How does a small helical protein grip a surface built mostly from β-strands, where greasy side chains sit among polar and charged ones? It has to cover the hydrophobic patches without leaving buried polar groups short of partners. That is the problem this site on N-acetylglutamate synthase poses for a 91-residue minibinder.

Target sequence: MSTAVPNIYNNKTFRPASNSDNGEVDDTTRFHYHQDGSIVWAEYSGGSIAKGSLIATVKEDGSLDMRYHHVNTQGELMTGRCQSIPETLKDGRLRLKETWQWTSGDESSGESVLEEVRE

Starting binder: SNHLRFDLAAYLKLDRLQQQMVIAFMKAMESQEKFARLGAEGASQEELQSTANDVVNYKNEFPELEKKAKKAEAAGKGGKMDARRDVLQPQ

The predicted pose of the binder on its target:
């Protein structure tokens, strides 16, 4: 198990709790996460995002090294990279602290916080 | 979920670099959808890893092509980067 990564992401849904002004997410955005071994992927939409997906490698500490892409509601083709660090909230939900950079467009950087939602 | 519509007429108006960058983006989307389907179907670890590598490669290719297209537009005045917005339209 010392080489295993934690399986903490599978079948979880996240919503943004905060985001930098140059981001495209808002309170309506939802991320649906999946995990198989060291690979995490997700689908997301909402806010300025029409259709998006991401893929990431999970490290042993649970952090993600992520690439994302989406088409926004203006038809623009957006790509980026992200480092995502998980923490467990008092009630057991995950919070993801993210530092990201657009690799398309103006290549600006930002930060966001995502939190797990439960139905 | 949302669906995207491909506009062939808009695509054909793009120059070669812009066409290449749109294709790289579409291949990133298509390979990611394939990966997700294979994951749901319980495909082998080898197939999942191979498909995941394809996804990452296409995601990395797009920004490199976009940089080239922007540079060509600034220097050559032939291609209009805004035209690419018409190719993949949200429904």

None of these binders was made or assayed; their structures and binding effects are all predictions. Each step mutates the incumbent, the best design so far.

## Step 1: Gly39Ala

Problem: How does Gly39Ala stack up against the starting design?

Solution: Ahead of it in predicted binding. Gly39, in the binder's helix 2, has no lasting target contact, whereas alanine rests against target Trp41. Binder Met29 also gains contact with target Lys51. The added methyl probably helps by covering the indole ring, and may steady the helix too. This variant becomes the incumbent.

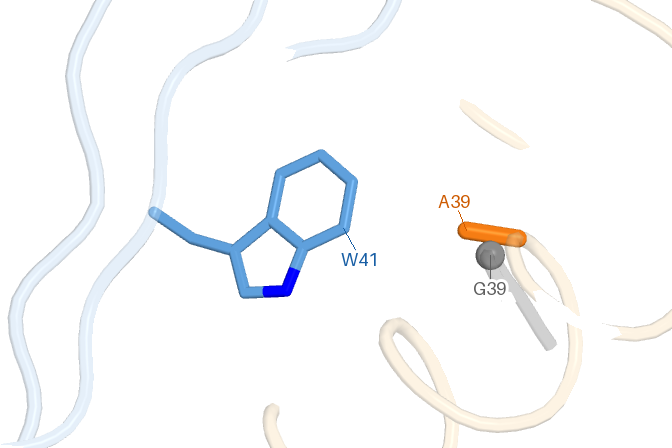
Gly39Ala beside target Trp41, with the old residue gray, the new one orange and the target blue. These views use one predicted model apiece and draw its polar contacts as dashes; a bond that most other predictions lack is treated as absent in the text.

## Step 2: Asn60Asp

Problem: Is Asn60Asp going to weaken binding?

Solution: No, predicted binding is about equal. In helix 3, a hydrogen bond to target Arg67 becomes a salt bridge. However, binder Met29 loses contact with target Lys51 and His69, and binder Lys59 loses its hydrogen bond to that histidine, perhaps cancelling the gain. Asn60 stays.

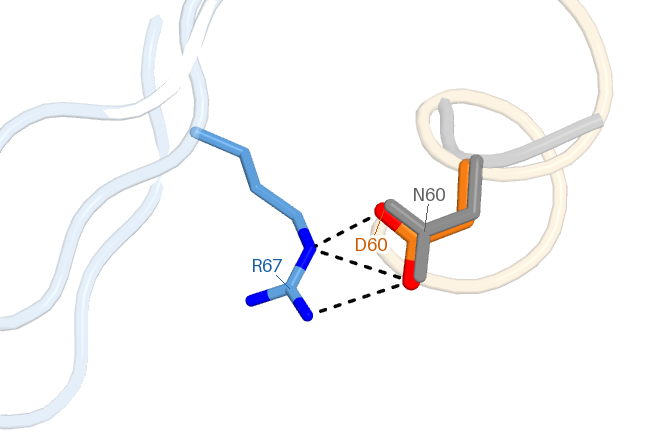
Asn60Asp beside target Arg67.

## Step 3: Phe35Ile

Problem: Does Phe35Ile make a better or a worse binder?

Solution: A far worse one, by prediction. Phe35, in helix 2, lies against target Ile39 and Trp41; with isoleucine, the binder cannot be placed reliably. Hydrophobicity alone seems insufficient, as a branched side chain may fit poorly where a flat ring sat. Phe35 stays.

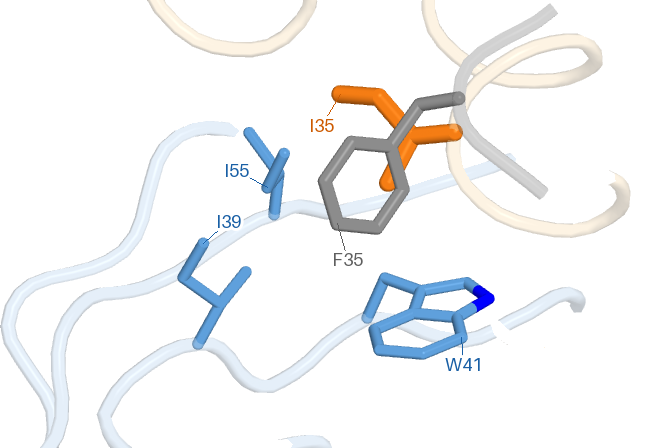
Phe35Ile, overlaid on the incumbent's pose, with target Ile39, Trp41 and Ile55.

## Step 4: Phe35His

Problem: How does Phe35His compare with the incumbent?

Solution: Far behind in predicted binding, again without a trustworthy bound structure. Histidine keeps a ring, but a smaller, more polar one. Taken with isoleucine, this suggests that target Ile39 and Trp41 need a partner both broad and nonpolar. The mutation is dropped.

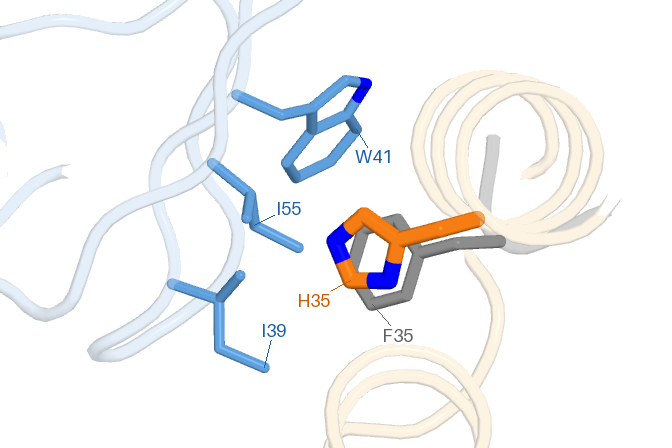
Phe35His, overlaid on the incumbent's pose, with target Ile39, Trp41 and Ile55.

## Step 5: Gln45Asn

Problem: Will the Gln45Asn variant bind worse?

Solution: No, it is expected to bind about equally. Gln45, in helix 3, hydrogen-bonds to target Asp36, while the shorter asparagine finds no steady partner. That bond apparently contributes little, and the incumbent stands.

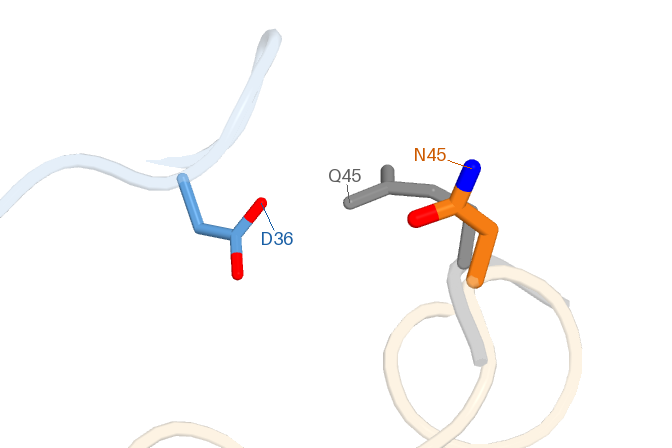
Gln45Asn beside target Asp36.

## Step 6: Pro63Asp

Problem: Is the binder better or worse with Pro63Asp?

Solution: Better, according to the prediction. Pro63, in helix 3, leans on target Thr103. Aspartate keeps that contact and hydrogen-bonds to target Thr79 and Thr103. A carboxylate suits threonine hydroxyls, and removing proline may also relax the helix.

Helix 2 adjusts as well: binder Ala28 and Gln32 meet target His69, and binder Phe35 reaches target Ile55. Meanwhile, binder Met29 loses its packing and Gln32 its hydrogen bond to target Ser53. Pro63Asp joins Gly39Ala in the incumbent.

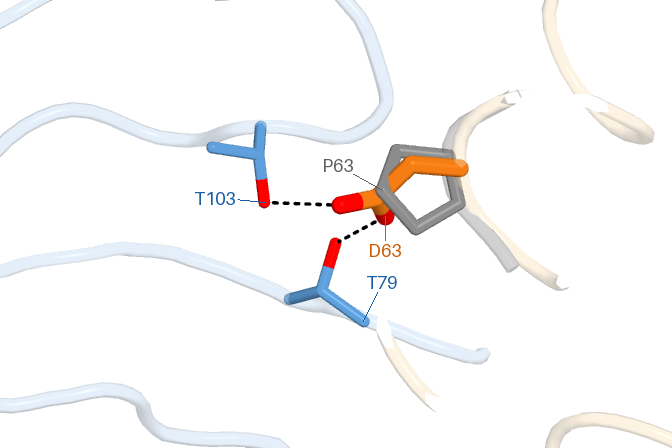
Pro63Asp with target Thr79 and Thr103.

## Step 7: Lys59Leu

Problem: Where does Lys59Leu stand against the incumbent?

Solution: Roughly level in computed binding. Lys59, in helix 3, now lies along target Arg67, Thr79 and Gly80 and hydrogen-bonds to Thr103. Leucine contacts target Arg67 and His69 instead. Binder Asn60 gains a hydrogen bond and Asp63 a salt bridge to that arginine, possibly compensating. Lys59 stays.

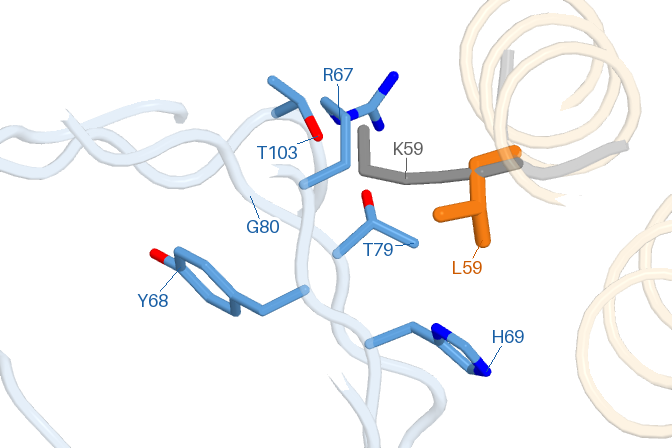
Lys59Leu with target Arg67, Tyr68, His69, Thr79, Gly80 and Thr103.

## Step 8: Lys59Gln

Problem: Does Lys59Gln cost any affinity?

Solution: No, predicted affinity is about the same. Glutamine keeps lysine's contacts with target Arg67 and Thr79 but hydrogen-bonds to target His69 and the Tyr68 backbone. Binder Asn60 and Asp63 again engage the arginine. This region seems to allow several comparable arrangements, and the incumbent is unchanged.

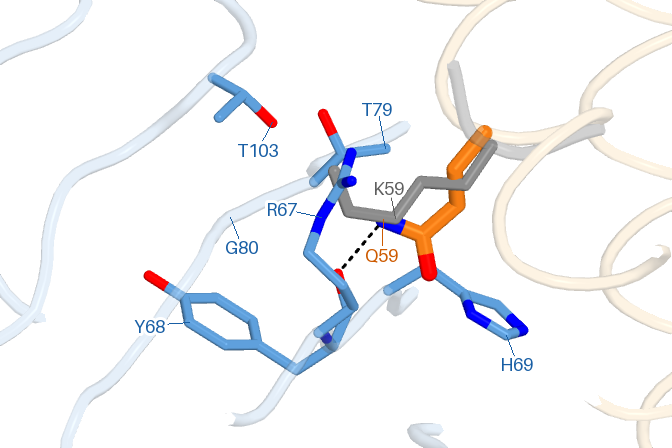
Lys59Gln with target Arg67, Tyr68, His69, Thr79, Gly80 and Thr103.

## Step 9: Gln45Ser

Problem: Does Gln45Ser help or hurt?

Solution: Neither; modelled binding stays comparable. Like asparagine, serine gives up the hydrogen bond to target Asp36. Water may satisfy that carboxylate just as well. Gln45 remains.

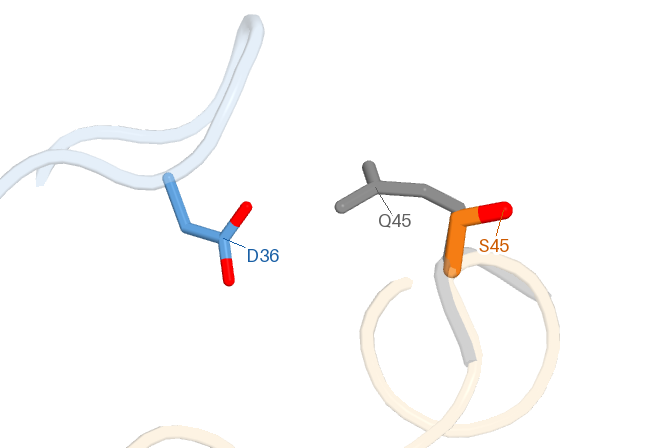
Gln45Ser beside target Asp36.

## Step 10: Arg84Leu

Problem: How does Arg84Leu measure up to the incumbent?

Solution: Ahead of it in predicted binding. Arg84, in helix 4, only grazes target Gly75 and Leu77, and leucine merely brushes Gly75, so these contacts do not explain the gain. Removing a charge near a hydrophobic patch is one possible reason. Arg84Leu is carried forward.

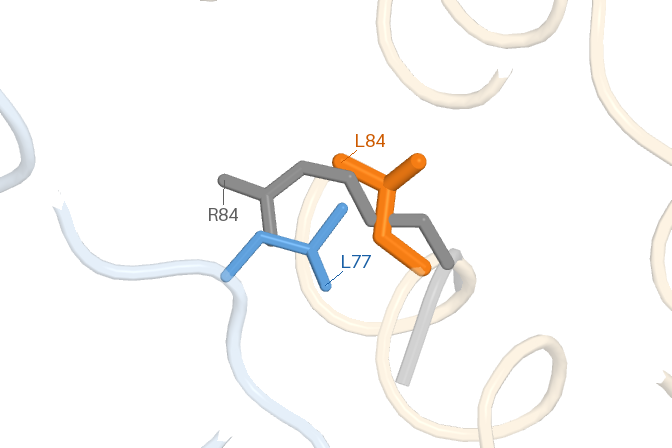
Arg84Leu beside target Leu77.

## Step 11: Gln45Glu

Problem: Is the Gln45Glu variant going to bind worse?

Solution: No, about equally in the model. By now Gln45 only skims target Asp36, Ser38 and Ile39. Glutamate makes no persistent contact, which may be why its charge is tolerated near an aspartate. The incumbent holds.

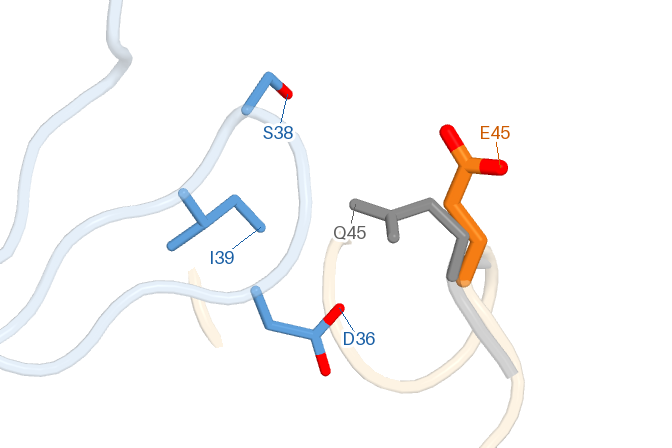
Gln45Glu with target Asp36, Ser38 and Ile39.

## Step 12: Lys59Leu revisited

Problem: With binder Leu84 in place, does Lys59Leu make a better or a worse binder?

Solution: Neither; predicted binding remains comparable. Leucine again trades lysine's contacts with target Thr79, Gly80 and Thr103 for His69, while binder Asn60 and Asp63 engage target Arg67. The mutation is not kept.

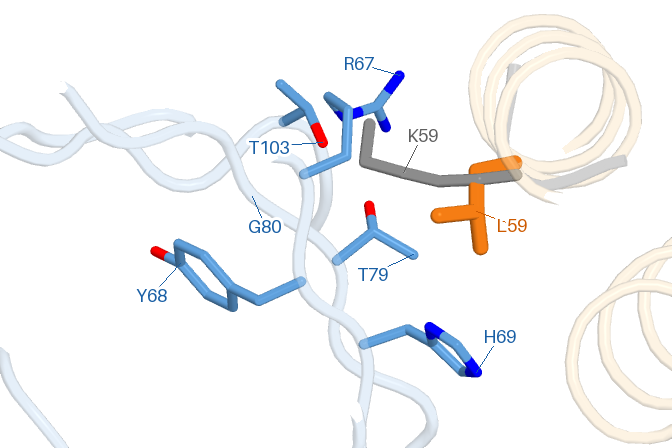
Lys59Leu with target Arg67, Tyr68, His69, Thr79, Gly80 and Thr103.

## Step 13: Met29His

Problem: How does Met29His fare against the incumbent?

Solution: Behind it in computed binding. Met29, in helix 2, lightly touches target His69 and Val71; histidine lightly touches target Ser53 and His69. Elsewhere, binder Ala28 parts from target His69, and binder Pro90 from target Thr73. A rigid polar ring may disturb the binder's seating where flexible methionine adapts. Met29 stays.

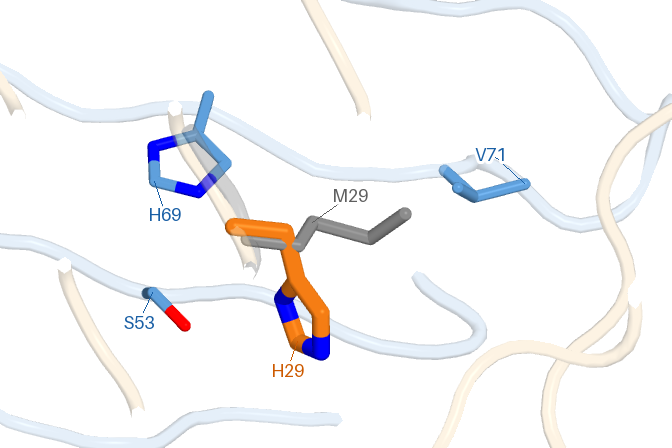
Met29His with target Ser53, His69 and Val71.

## Step 14: Ala36Ser

Problem: Will Ala36Ser weaken binding?

Solution: No, it is predicted to stay about equal. Ala36, in helix 2, grazes target Trp41, and serine adds only a faint touch on target Glu43. The hydroxyl seems to find no firm partner, and alanine remains.

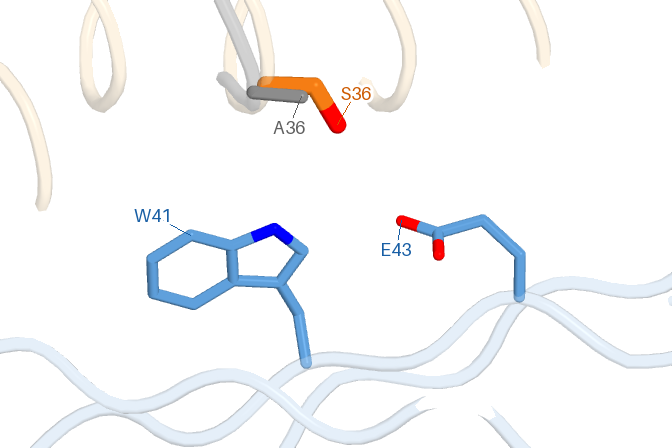
Ala36Ser with target Trp41 and Glu43.

## Step 15: Ser1Gln

Problem: Does Ser1Gln improve the binder or impair it?

Solution: Neither; expected binding is comparable. Neither side chain at the binder's N-terminus engages the target consistently, which probably explains the indifference. Ser1 stays.

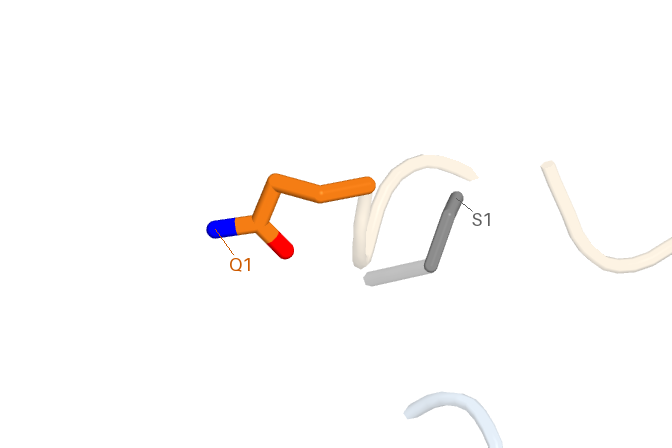
Ser1Gln, with no target residue near enough to draw.

## Step 16: Asp63Arg

Problem: How does Asp63Arg stack up against the incumbent?

Solution: Far behind in predicted binding. Asp63 hydrogen-bonds to target Thr79 and Thr103, whereas the arginine variant yields no dependable complex. Proline also lacks those bonds yet permits a bound structure, so arginine probably does additional harm through its bulk or its positive charge near target Arg67. Asp63 is retained.

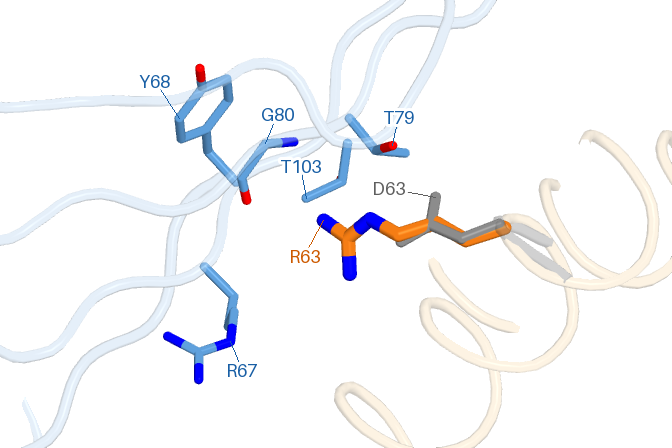
Asp63Arg, overlaid on the incumbent's pose, with target Arg67, Tyr68, Thr79, Gly80 and Thr103.

## Step 17: Gln32Phe

Problem: Is Gln32Phe going to bind worse?

Solution: No, about equally by prediction. Gln32, in helix 2, contacts target Ser53 and His69 and hydrogen-bonds to the Leu54 backbone. Phenylalanine instead lies against target Trp41, Glu43 and Ser53, while binder Val55 loses contact with target Ile55. The new packing may simply offset the losses. Gln32 stays.

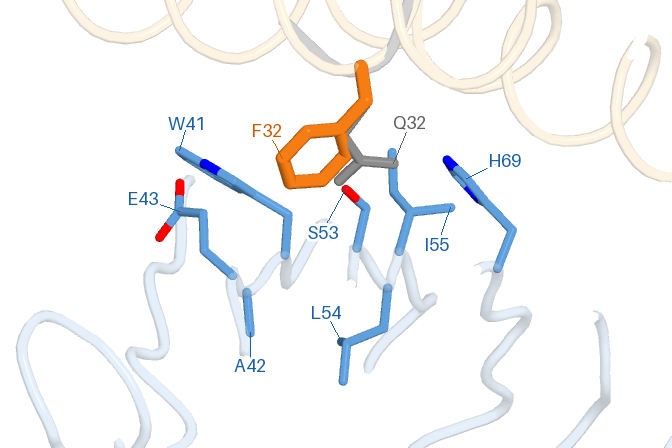
Gln32Phe with target Trp41, Ala42, Glu43, Ser53, Leu54, Ile55 and His69.

## What this target wants

The best design in the series is Gly39Ala + Pro63Asp + Arg84Leu. It is predicted to bind far better than the start, with a confidently modelled interface.

Final binder: SNHLRFDLAAYLKLDRLQQQMVIAFMKAMESQEKFARLAAEGASQEELQSTANDVVNYKNEFDELEKKAKKAEAAGKGGKMDALRDVLQPQ

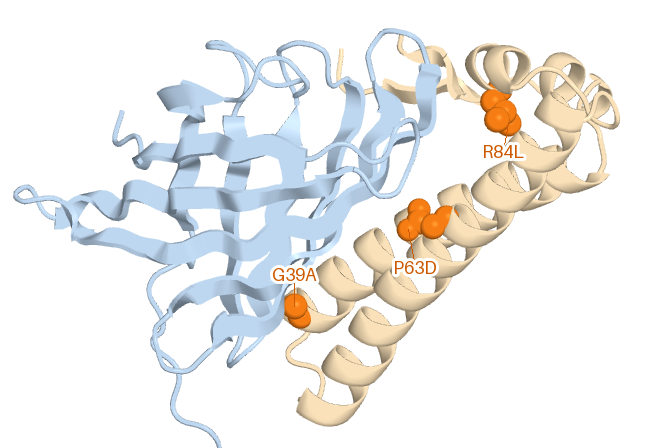
The final complex, with the target pale blue, the binder pale orange and side chains that differ from the start as orange spheres.

The predictions favor a broad, nonpolar ring at binder position 35, covering target Ile39, Trp41 and Ile55, with alanine rather than glycine nearby at 39. At binder position 63 they favor aspartate, a short hydrogen-bond acceptor facing target Thr79 and Thr103. They also prefer leucine to arginine at binder position 84, for unclear reasons.

Other modelled contacts go unchallenged in this series. Binder Phe25 and Phe62 cover target Leu77 and Thr79, and binder Arg85 forms a salt bridge with target Glu76. Binder positions 1, 32, 36, 45, 59 and 60 tolerate the substitutions tried, so a new salt bridge or aromatic contact need not raise predicted affinity. The predictions argue against isoleucine or histidine at 35, arginine at 63 and, less severely, histidine in place of methionine at 29.